# Mutating a nanobody against a DUF4442 domain-containing protein

The surface covered by the binder comprised a helix bearing threonine and valine side chains and neighbouring strands rich in glutamate. It belonged to a DUF4442 domain-containing protein from Pseudobdellovibrionaceae, and the binder was a nanobody. All structures and binding effects described here were inferred by computation, and none was observed experimentally.

Target sequence: MSKGIELEQNLRQQLQNAKDGLKSQLEERGIRLSAADLAALLEEVSPKASHAALSYALDIVRPFSAGMGLRISRLSDTQVEMVVPARTRNLNEVKTMHEGALVTAAIEAAKLLWMRHAPMGSFEINVTRLESELFKVTSEECRVRMELPETVREVVLAEVRDHREAKAEVELKVFDSNDQAVAEFRLHLSFKHTPALPGSEG

Starting nanobody: EVQLQESGGGLVQAGGSLRLSCAASGSPLSALDTGWYRQAPGKQREVVAVIQRSGSTLYVDSVKGRFTISRDNAKNTVYLQMNSLKPEDTAVYYCNVYVYGRESYDEWGKGTLVTVSS

Backbone model:
């Protein structure tokens, strides 16, 4: 078995074991495992495998988006791209991409990119207003992209640190398989400090 | 190809006011996110305020209530009104823009010095 295949098998097993044990502990205490917690664990094991493993973990951890097959195709300090596959769960009755699937992916992508910059349990993100424009109907898979300028990130993180809450606007664009624009979203986000996890230094 | 030119820096006594300007060419500021940064001697450059292309503004705590960022789209200029200045506000102030596009990038001004004397 190649080293890459063995690493992937070990990662899946380690993730399953950790999830089972942590889920039981967290459920007893009412604590929810965040996507940022999963990302931190997976990046320590293999950065190259992290997108696939993180996509799988999000499909399990996020009940509303479970079964959508959302896939992270890009995730850096400033960028995220999330793929919305053209599967039955994401299509409407006439077999075109459901607008709700695109909205869901946009919200998840925005939260994922912001959570990348949060220590475990440091803040939570809520959408307080959503504005959208839908340019075309498509039956193809879609790609949702967001960029996060450092200037915006730095101010928001400073505000959450100093005032326990902040607000920001983010824009996401949706493209079809030919890079043609499908939709555009503006999300108004509220950031609120989350209490520190037990055992962490405050 | 966006070019930025800051102005309005100078020497001012504590408690005084200054207005910094960042004039842009090559792209409308209404299509860009614009930030003011500052770098005090011996310290790392830090963000002070941001105006998003939507017009929404964000401030760090140390300047809230004292500084106001604003944009004049007709003049393609962003301002930082600095009131109740303190000696710790002494720094070189830089304008920064984030240019959205196929290949997004940041552009920086050359900076303008603000000195606040006690």
């Amino acid at each position: 078995m190649s080293k890459g295949i063995e690493l992937e098998q070990n990662l899946r097993q380690q993730l399953q074991n950790a999830k089972d044990g942590l889920k039981s502990q967290l459920e007893e205490r009412g604590i929810r495992l965040s996507a940022a917690d999963l990302a931190a664990l997976l990046e320590e094991v293999s950065p190259k495998a992290s997108h696939a493993a993180l996509s799988y973990a999000l499909d399990i951890v996020r009940p509303f988006s479970a079964g959508m097959g959302l896939r992270i195709s890009r995730l850096s300090d400033t960028q995220v791209e999330m793929v919305v596959p053209a599967r039955t769960r994401n299509l409407n009755e006439v077999k075109t991409m459901h607008e709700g699937a695109l909205v869901t992916a946009a919200i998840e992508a925005a939260k994922l990119l912001w959570m990348r910059h949060a220590p475990m349990g440091s803040f939570e993100i809520n959408v307080t207003r959503l504005e959208s424009e839908l340019f075309k109907v498509t039956s193809e898979e879609c790609r949702v992209r967001m960029e996060l300028p450092e200037t915006v990130r730095e101010v928001v993180l400073a505000e959450v640190r100093d005032h326990r809450e902040a607000k920001a606007e983010v824009e996401l664009k949706v493209f079809d398989s030919n890079d043609q624009a499908v939709a555009e979203f503006r999300l108004h986000l509220s950031f609120k400090h989350t209490p520190a996890l037990p055992g962490s230094e405050g | 190809e966006v070019q930025l030119q800051e102005s309005g820096g100078g020497l001012v006594q504590a408690g005084g006011s200054l207005r910094l300007s960042c004039a842009a060419s090559g792209s409308p500021l209404s299509a860009l996110d614009t930030g003011w940064y500052r770098q005090a001697p011996g310290k790392q450059r830090e963000v002070v305020a941001v105006i998003q292309r939507s017009g929404s503004t964000l401030y760090v705590d140390s300047v809230k209530g004292r500084f106001t960022i604003s944009r004049d789209n007709a003049k393609n200029t962003v301002y930082l009104q600095m009131n109740s200045l303190k000696p710790e506000d002494t720094a070189v102030y830089y304008c920064n823009v984030y240019v959205y596009g196929r290949e997004s990038y940041d552009e920086w001004g050359k900076g303008t010095l603000v000195t606040v004397s006690s």

Residues were numbered sequentially along each chain, without an antibody numbering scheme. Every mutation was made in the binder.

## 1. S54->A

In CDR2, S54 formed a hydrogen bond with target E169. Engineered into the starting design, S54->A loosened predicted binding and was discarded. Alanine only grazed target E171 and R186, and the missing hydroxyl, with its bond to E169, probably accounted for the loss.

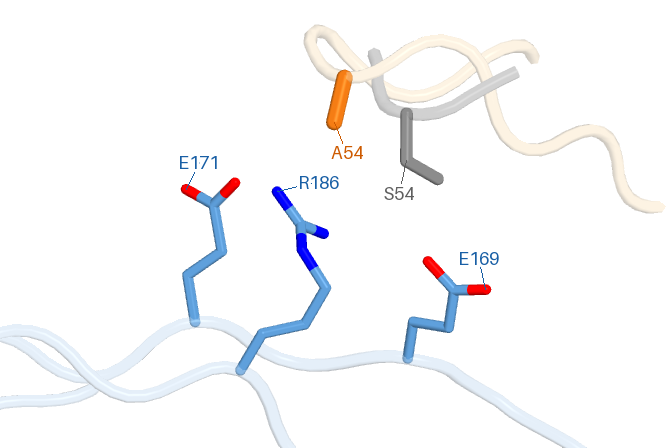
S54->A beside target E169, E171 and R186, with the old side chain gray, the new one orange and target residues blue. Each close-up shows one of several predicted models, with close polar atoms joined by dashes; some don't hold up in repeat predictions, and the text doesn't count them.

## 2. G101->D and S104->G

In CDR3, G101 lay at the edge of target E147, to which S104 was hydrogen-bonded. With both mutations, the target was predicted to be held more weakly, so the starting design remained. Both new residues merely brushed target Q79 and E147. The lost bond or the added negative charge may have outweighed new contacts made by binder Y100 and R102.

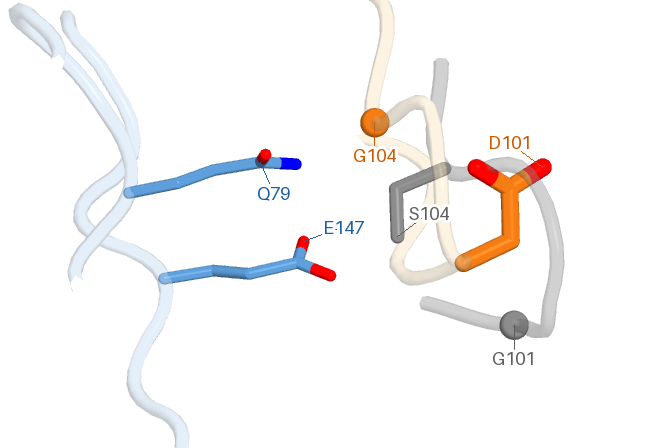
G101->D and S104->G near target Q79 and E147.

## 3. G35->T and Y59->M

G35 in CDR1 had no steady target contact, and Y59 in CDR2 skimmed target V155 and E159. The predicted outcome was an improvement, and this became the best design so far. T35 packed against target T151, while M59 made no lasting contact. Binder Y37 moved its hydrogen bond from target E154 to T151. A closer fit around T151 may have helped, but neither mutation was tested alone.

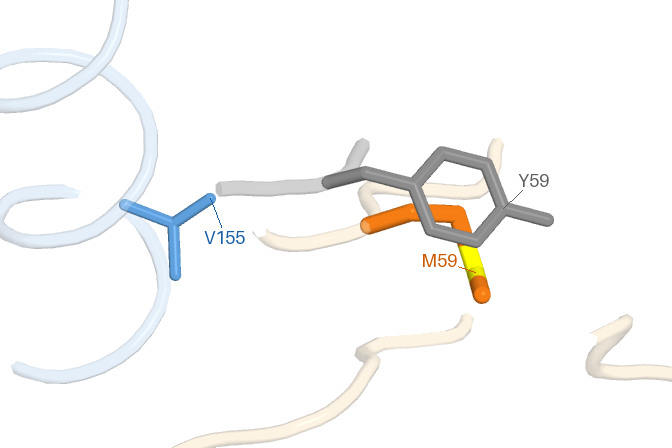
Y59->M near target V155.

## 4. V50->G and Q52->I

In CDR2, V50 lightly touched target T151 and V152, while Q52 packed on V152 and hydrogen-bonded to the backbone of target E169. The pair greatly loosened predicted binding and was dropped. The nanobody took a different pose, with I52 against target T151, V152 and V155. Isoleucine could not supply glutamine's hydrogen bond, and glycine may have weakened the binder's own strand.

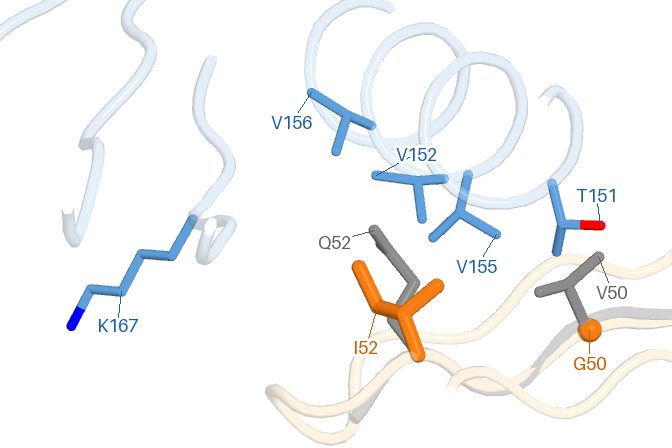
V50->G and Q52->I with target T151, V152, V155, V156 and K167, the old binder laid onto the new pose.

## 5. D33->W and T35->L

In CDR1, D33 grazed target P149 and V152, and T35 rested on T151. Had these mutations been adopted, the expected grip would have been far weaker. The variant could not be placed reliably on the target. Two larger side chains may have crowded the start of the helix.

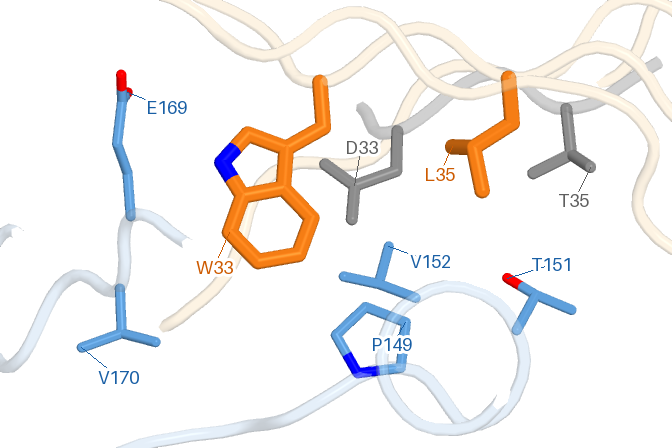
D33->W and T35->L near target P149, T151, V152, E169 and V170.

## 6. L32->M and T35->G

L32 in CDR1 had no steady contact, whereas T35 packed on target T151. Predicted engagement was essentially unchanged, and the step 3 design was retained. M32 likewise made no lasting contact, G35 scarcely reached T151, and binder Y37 regained its bond to target E154. Threonine therefore seemed dispensable at position 35, unless M32 masked its loss.

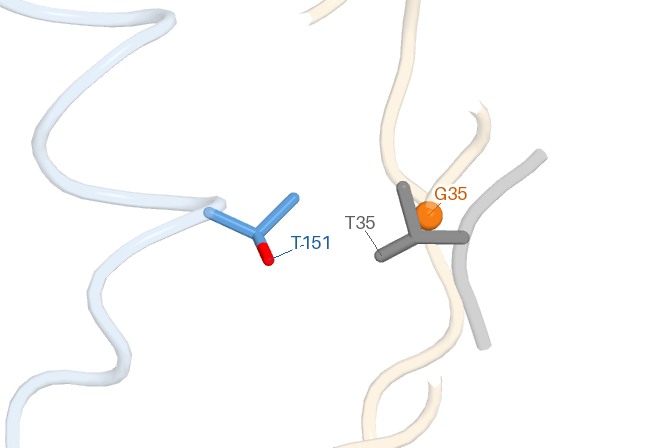
T35->G beside target T151.

## 7. S54->W

The serine in CDR2 still hydrogen-bonded to target E169. Engineered into the best design so far, S54->W tightened predicted binding and was carried forward. Tryptophan kept a bond to E169 and also packed against target E169, V170, E171 and R186. Its indole probably suited these strands by combining a hydrogen-bond donor with a broad face able to cover the aliphatic parts of long, charged side chains.

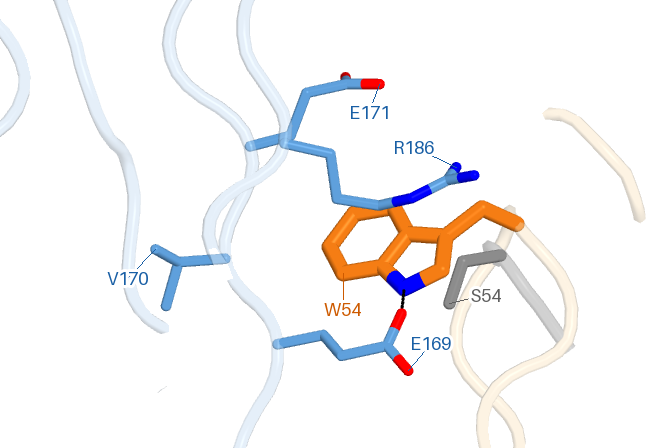
S54->W against target E169, V170, E171 and R186.

## 8. W54->E and L58->W

W54 covered the patch around target E169, and L58, also in CDR2, packed on target V152 and V156. With these replacements, the target was expected to be held far more weakly, and they were rejected. No dependable pose emerged. Glutamate may have been repelled by E169 and E171, or tryptophan may have been too bulky beside the valines.

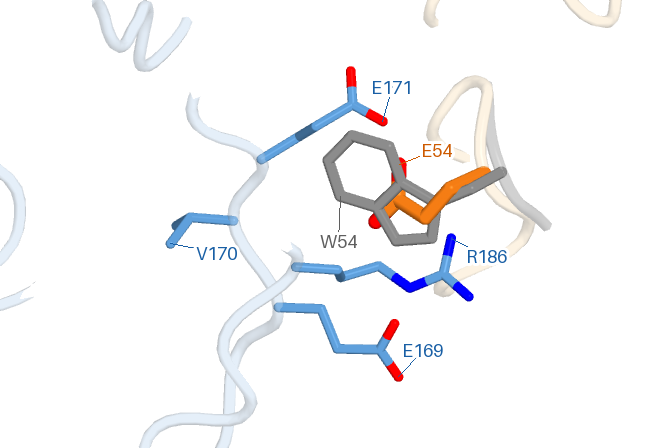
W54->E with target E169, V170, E171 and R186, the variant laid onto the earlier design's pose.

## 9. S56->Q and L58->E

In CDR2, S56 lay against target E169 and L58 against V152 and V156. The computed outcome was a large loss, and neither mutation was kept. The binding orientation was again uncertain. Placing a carboxylate on hydrophobic valines was a plausible cause, although Q56 could have contributed.

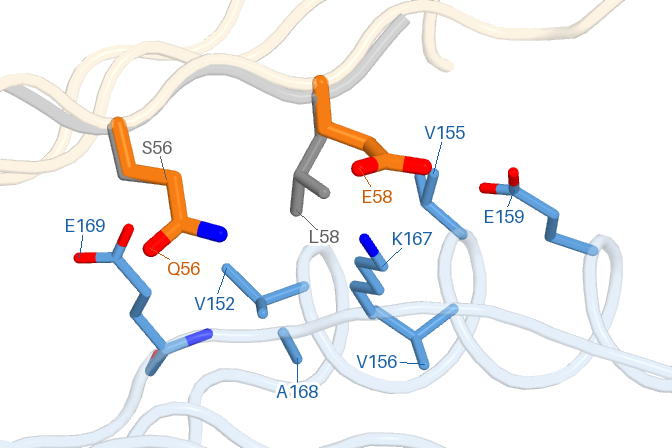
S56->Q and L58->E with target V152, V155, V156, E159 and E169, the variant laid onto the earlier design's pose.

## 10. D33->N and R53->L

D33 skirted target P149 and V152. R53 in CDR2 formed a salt bridge with target E171, while lying near the like charge of target K173. The two mutations sharply weakened predicted binding and were set aside. The model gave no trustworthy arrangement. Leucine could not form the salt bridge, a likelier explanation than the conservative change at 33, though the two were not separated.

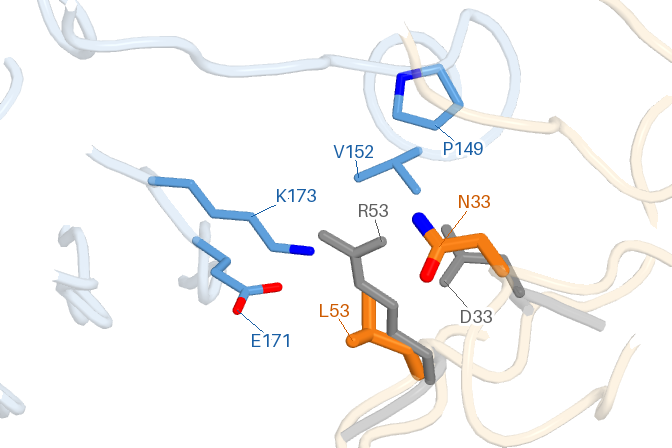
D33->N and R53->L near target P149, V152, E171 and K173.

## 11. T35->G and W54->S

T35 now only brushed target T151, while W54 both bonded to and covered E169. Reverting both was predicted to leave a far weaker hold, so the step 7 design stood. S54 kept the hydrogen bond but lost the packing, and binder L58 left target V152 and V156. Because T35->G had been tolerated in step 6, removal of the indole was probably the main cost.

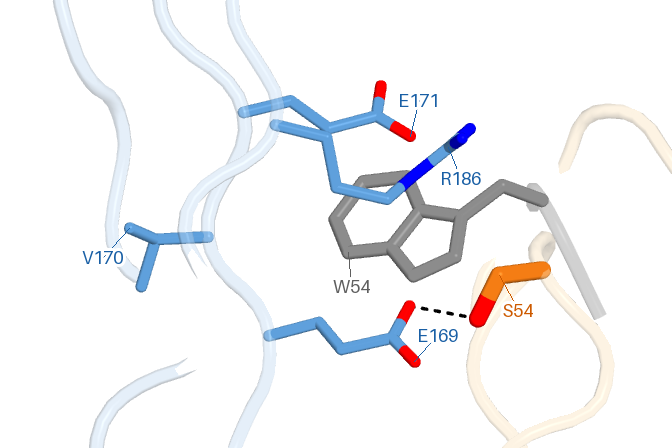
W54->S beside target E169, V170, E171 and R186.

## 12. W54->Y and Y98->R

W54 spanned target E169 to E171 and R186. Y98 in CDR3 hydrogen-bonded to target E147 and packed on it and P149. Predicted engagement suffered a large loss, and the pair was abandoned. Y54 bonded to E171 and packed on E171 and R186, but no longer on E169 or V170. R98 formed a salt bridge with E147 but left P149. The new polar contacts apparently did not repay the reduced packing.

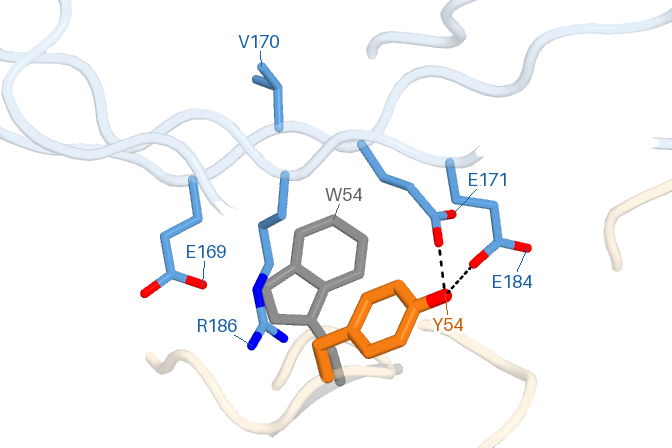
W54->Y with target E169, V170, E171, E184 and R186.

## 13. W54->D and G101->E

W54 occupied its strand patch, and the backbone of G101 now hydrogen-bonded to target Q79 and E147. These mutations markedly loosened modelled binding and were not retained. No reliable complex was obtained. Each put an acid beside target glutamates, so repulsion may have compounded the loss of tryptophan.

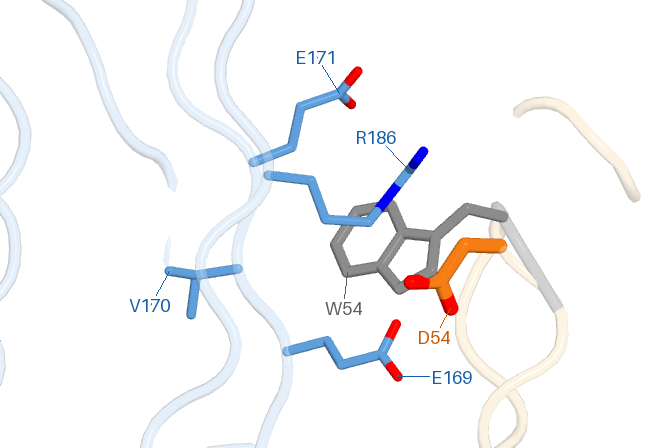
W54->D near target E169, V170, E171 and R186.

## 14. L58->V and R102->G

L58 packed on target V152 and V156, while R102 in CDR3 grazed target Q79. The variant was expected to hold the target more weakly, leaving the best design so far unchanged. V58 packed on target V155 instead, G102 made only glancing contacts, and binder G101 lost its bond to Q79. Valine's shorter reach or a more flexible loop could have been responsible.

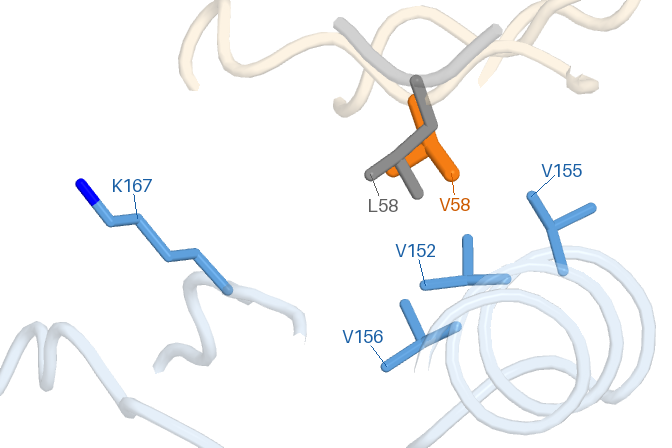
L58->V near target V152, V155, V156 and K167.

## 15. R102->K and E103->S

R102 made slight contact with target Q79, and its CDR3 neighbour E103 had no steady partner. The computed outcome was an improvement, and both mutations were kept. K102 made no lasting contact, but S103 hydrogen-bonded to target Q79 and E147, and binder T35 gained a bond to target T151. Exchanging an acid for a small donor beside E147 plausibly helped, although that mutation was not isolated.

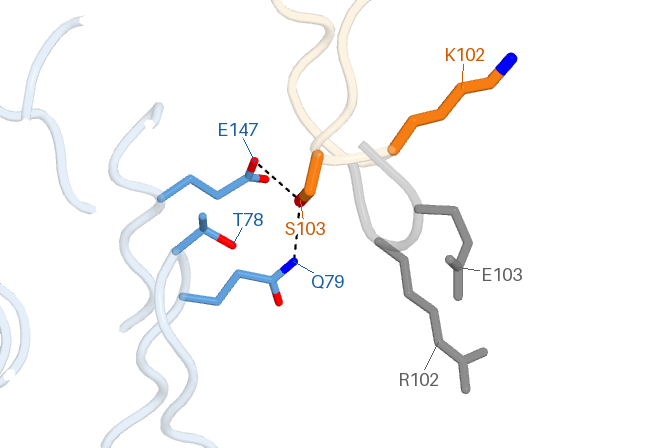
R102->K and E103->S with target T78, Q79 and E147, the old binder laid onto the new pose.

## What the target wants from a binder

The best design overall carried G35->T, S54->W, Y59->M, R102->K and E103->S. It had a confidently modelled interface and was predicted to bind far better than the start.

Final nanobody: EVQLQESGGGLVQAGGSLRLSCAASGSPLSALDTTWYRQAPGKQREVVAVIQRWGSTLMVDSVKGRFTISRDNAKNTVYLQMNSLKPEDTAVYYCNVYVYGKSSYDEWGKGTLVTVSS

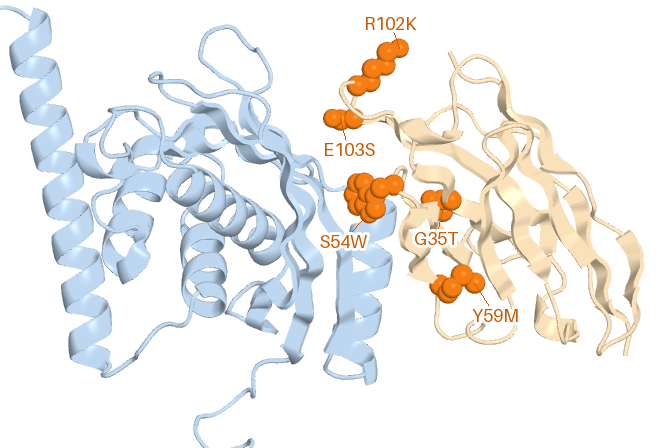
The final complex, with the target pale blue, the binder pale orange and side chains differing from the start as orange spheres.

On the strands, the predictions most clearly favored tryptophan at binder position 54, bonding to target E169 while covering its neighbours. Evidence from paired mutations also supported keeping Q52 for the backbone of E169 and a positive charge at 53 for E171.

On the helix, the favored design placed leucine at 58 against target V152, V155 and V156, and gathered binder T35, Y37, V47, V50 and Y105 around T151. Framework residues D61 and K64 engaged target H163 and E159, respectively, but were never varied. In CDR3, the predictions favored neutral donors, Y98 and S103, toward target E147, with the aromatic rings of Y98 and Y100 on P149.

Although the evidence came from combined mutations, the predictions disfavored acids at binder positions 54, 58 and 101, added bulk at 33, 35 and 58, and exchanges that gave up aromatic packing for a polar contact.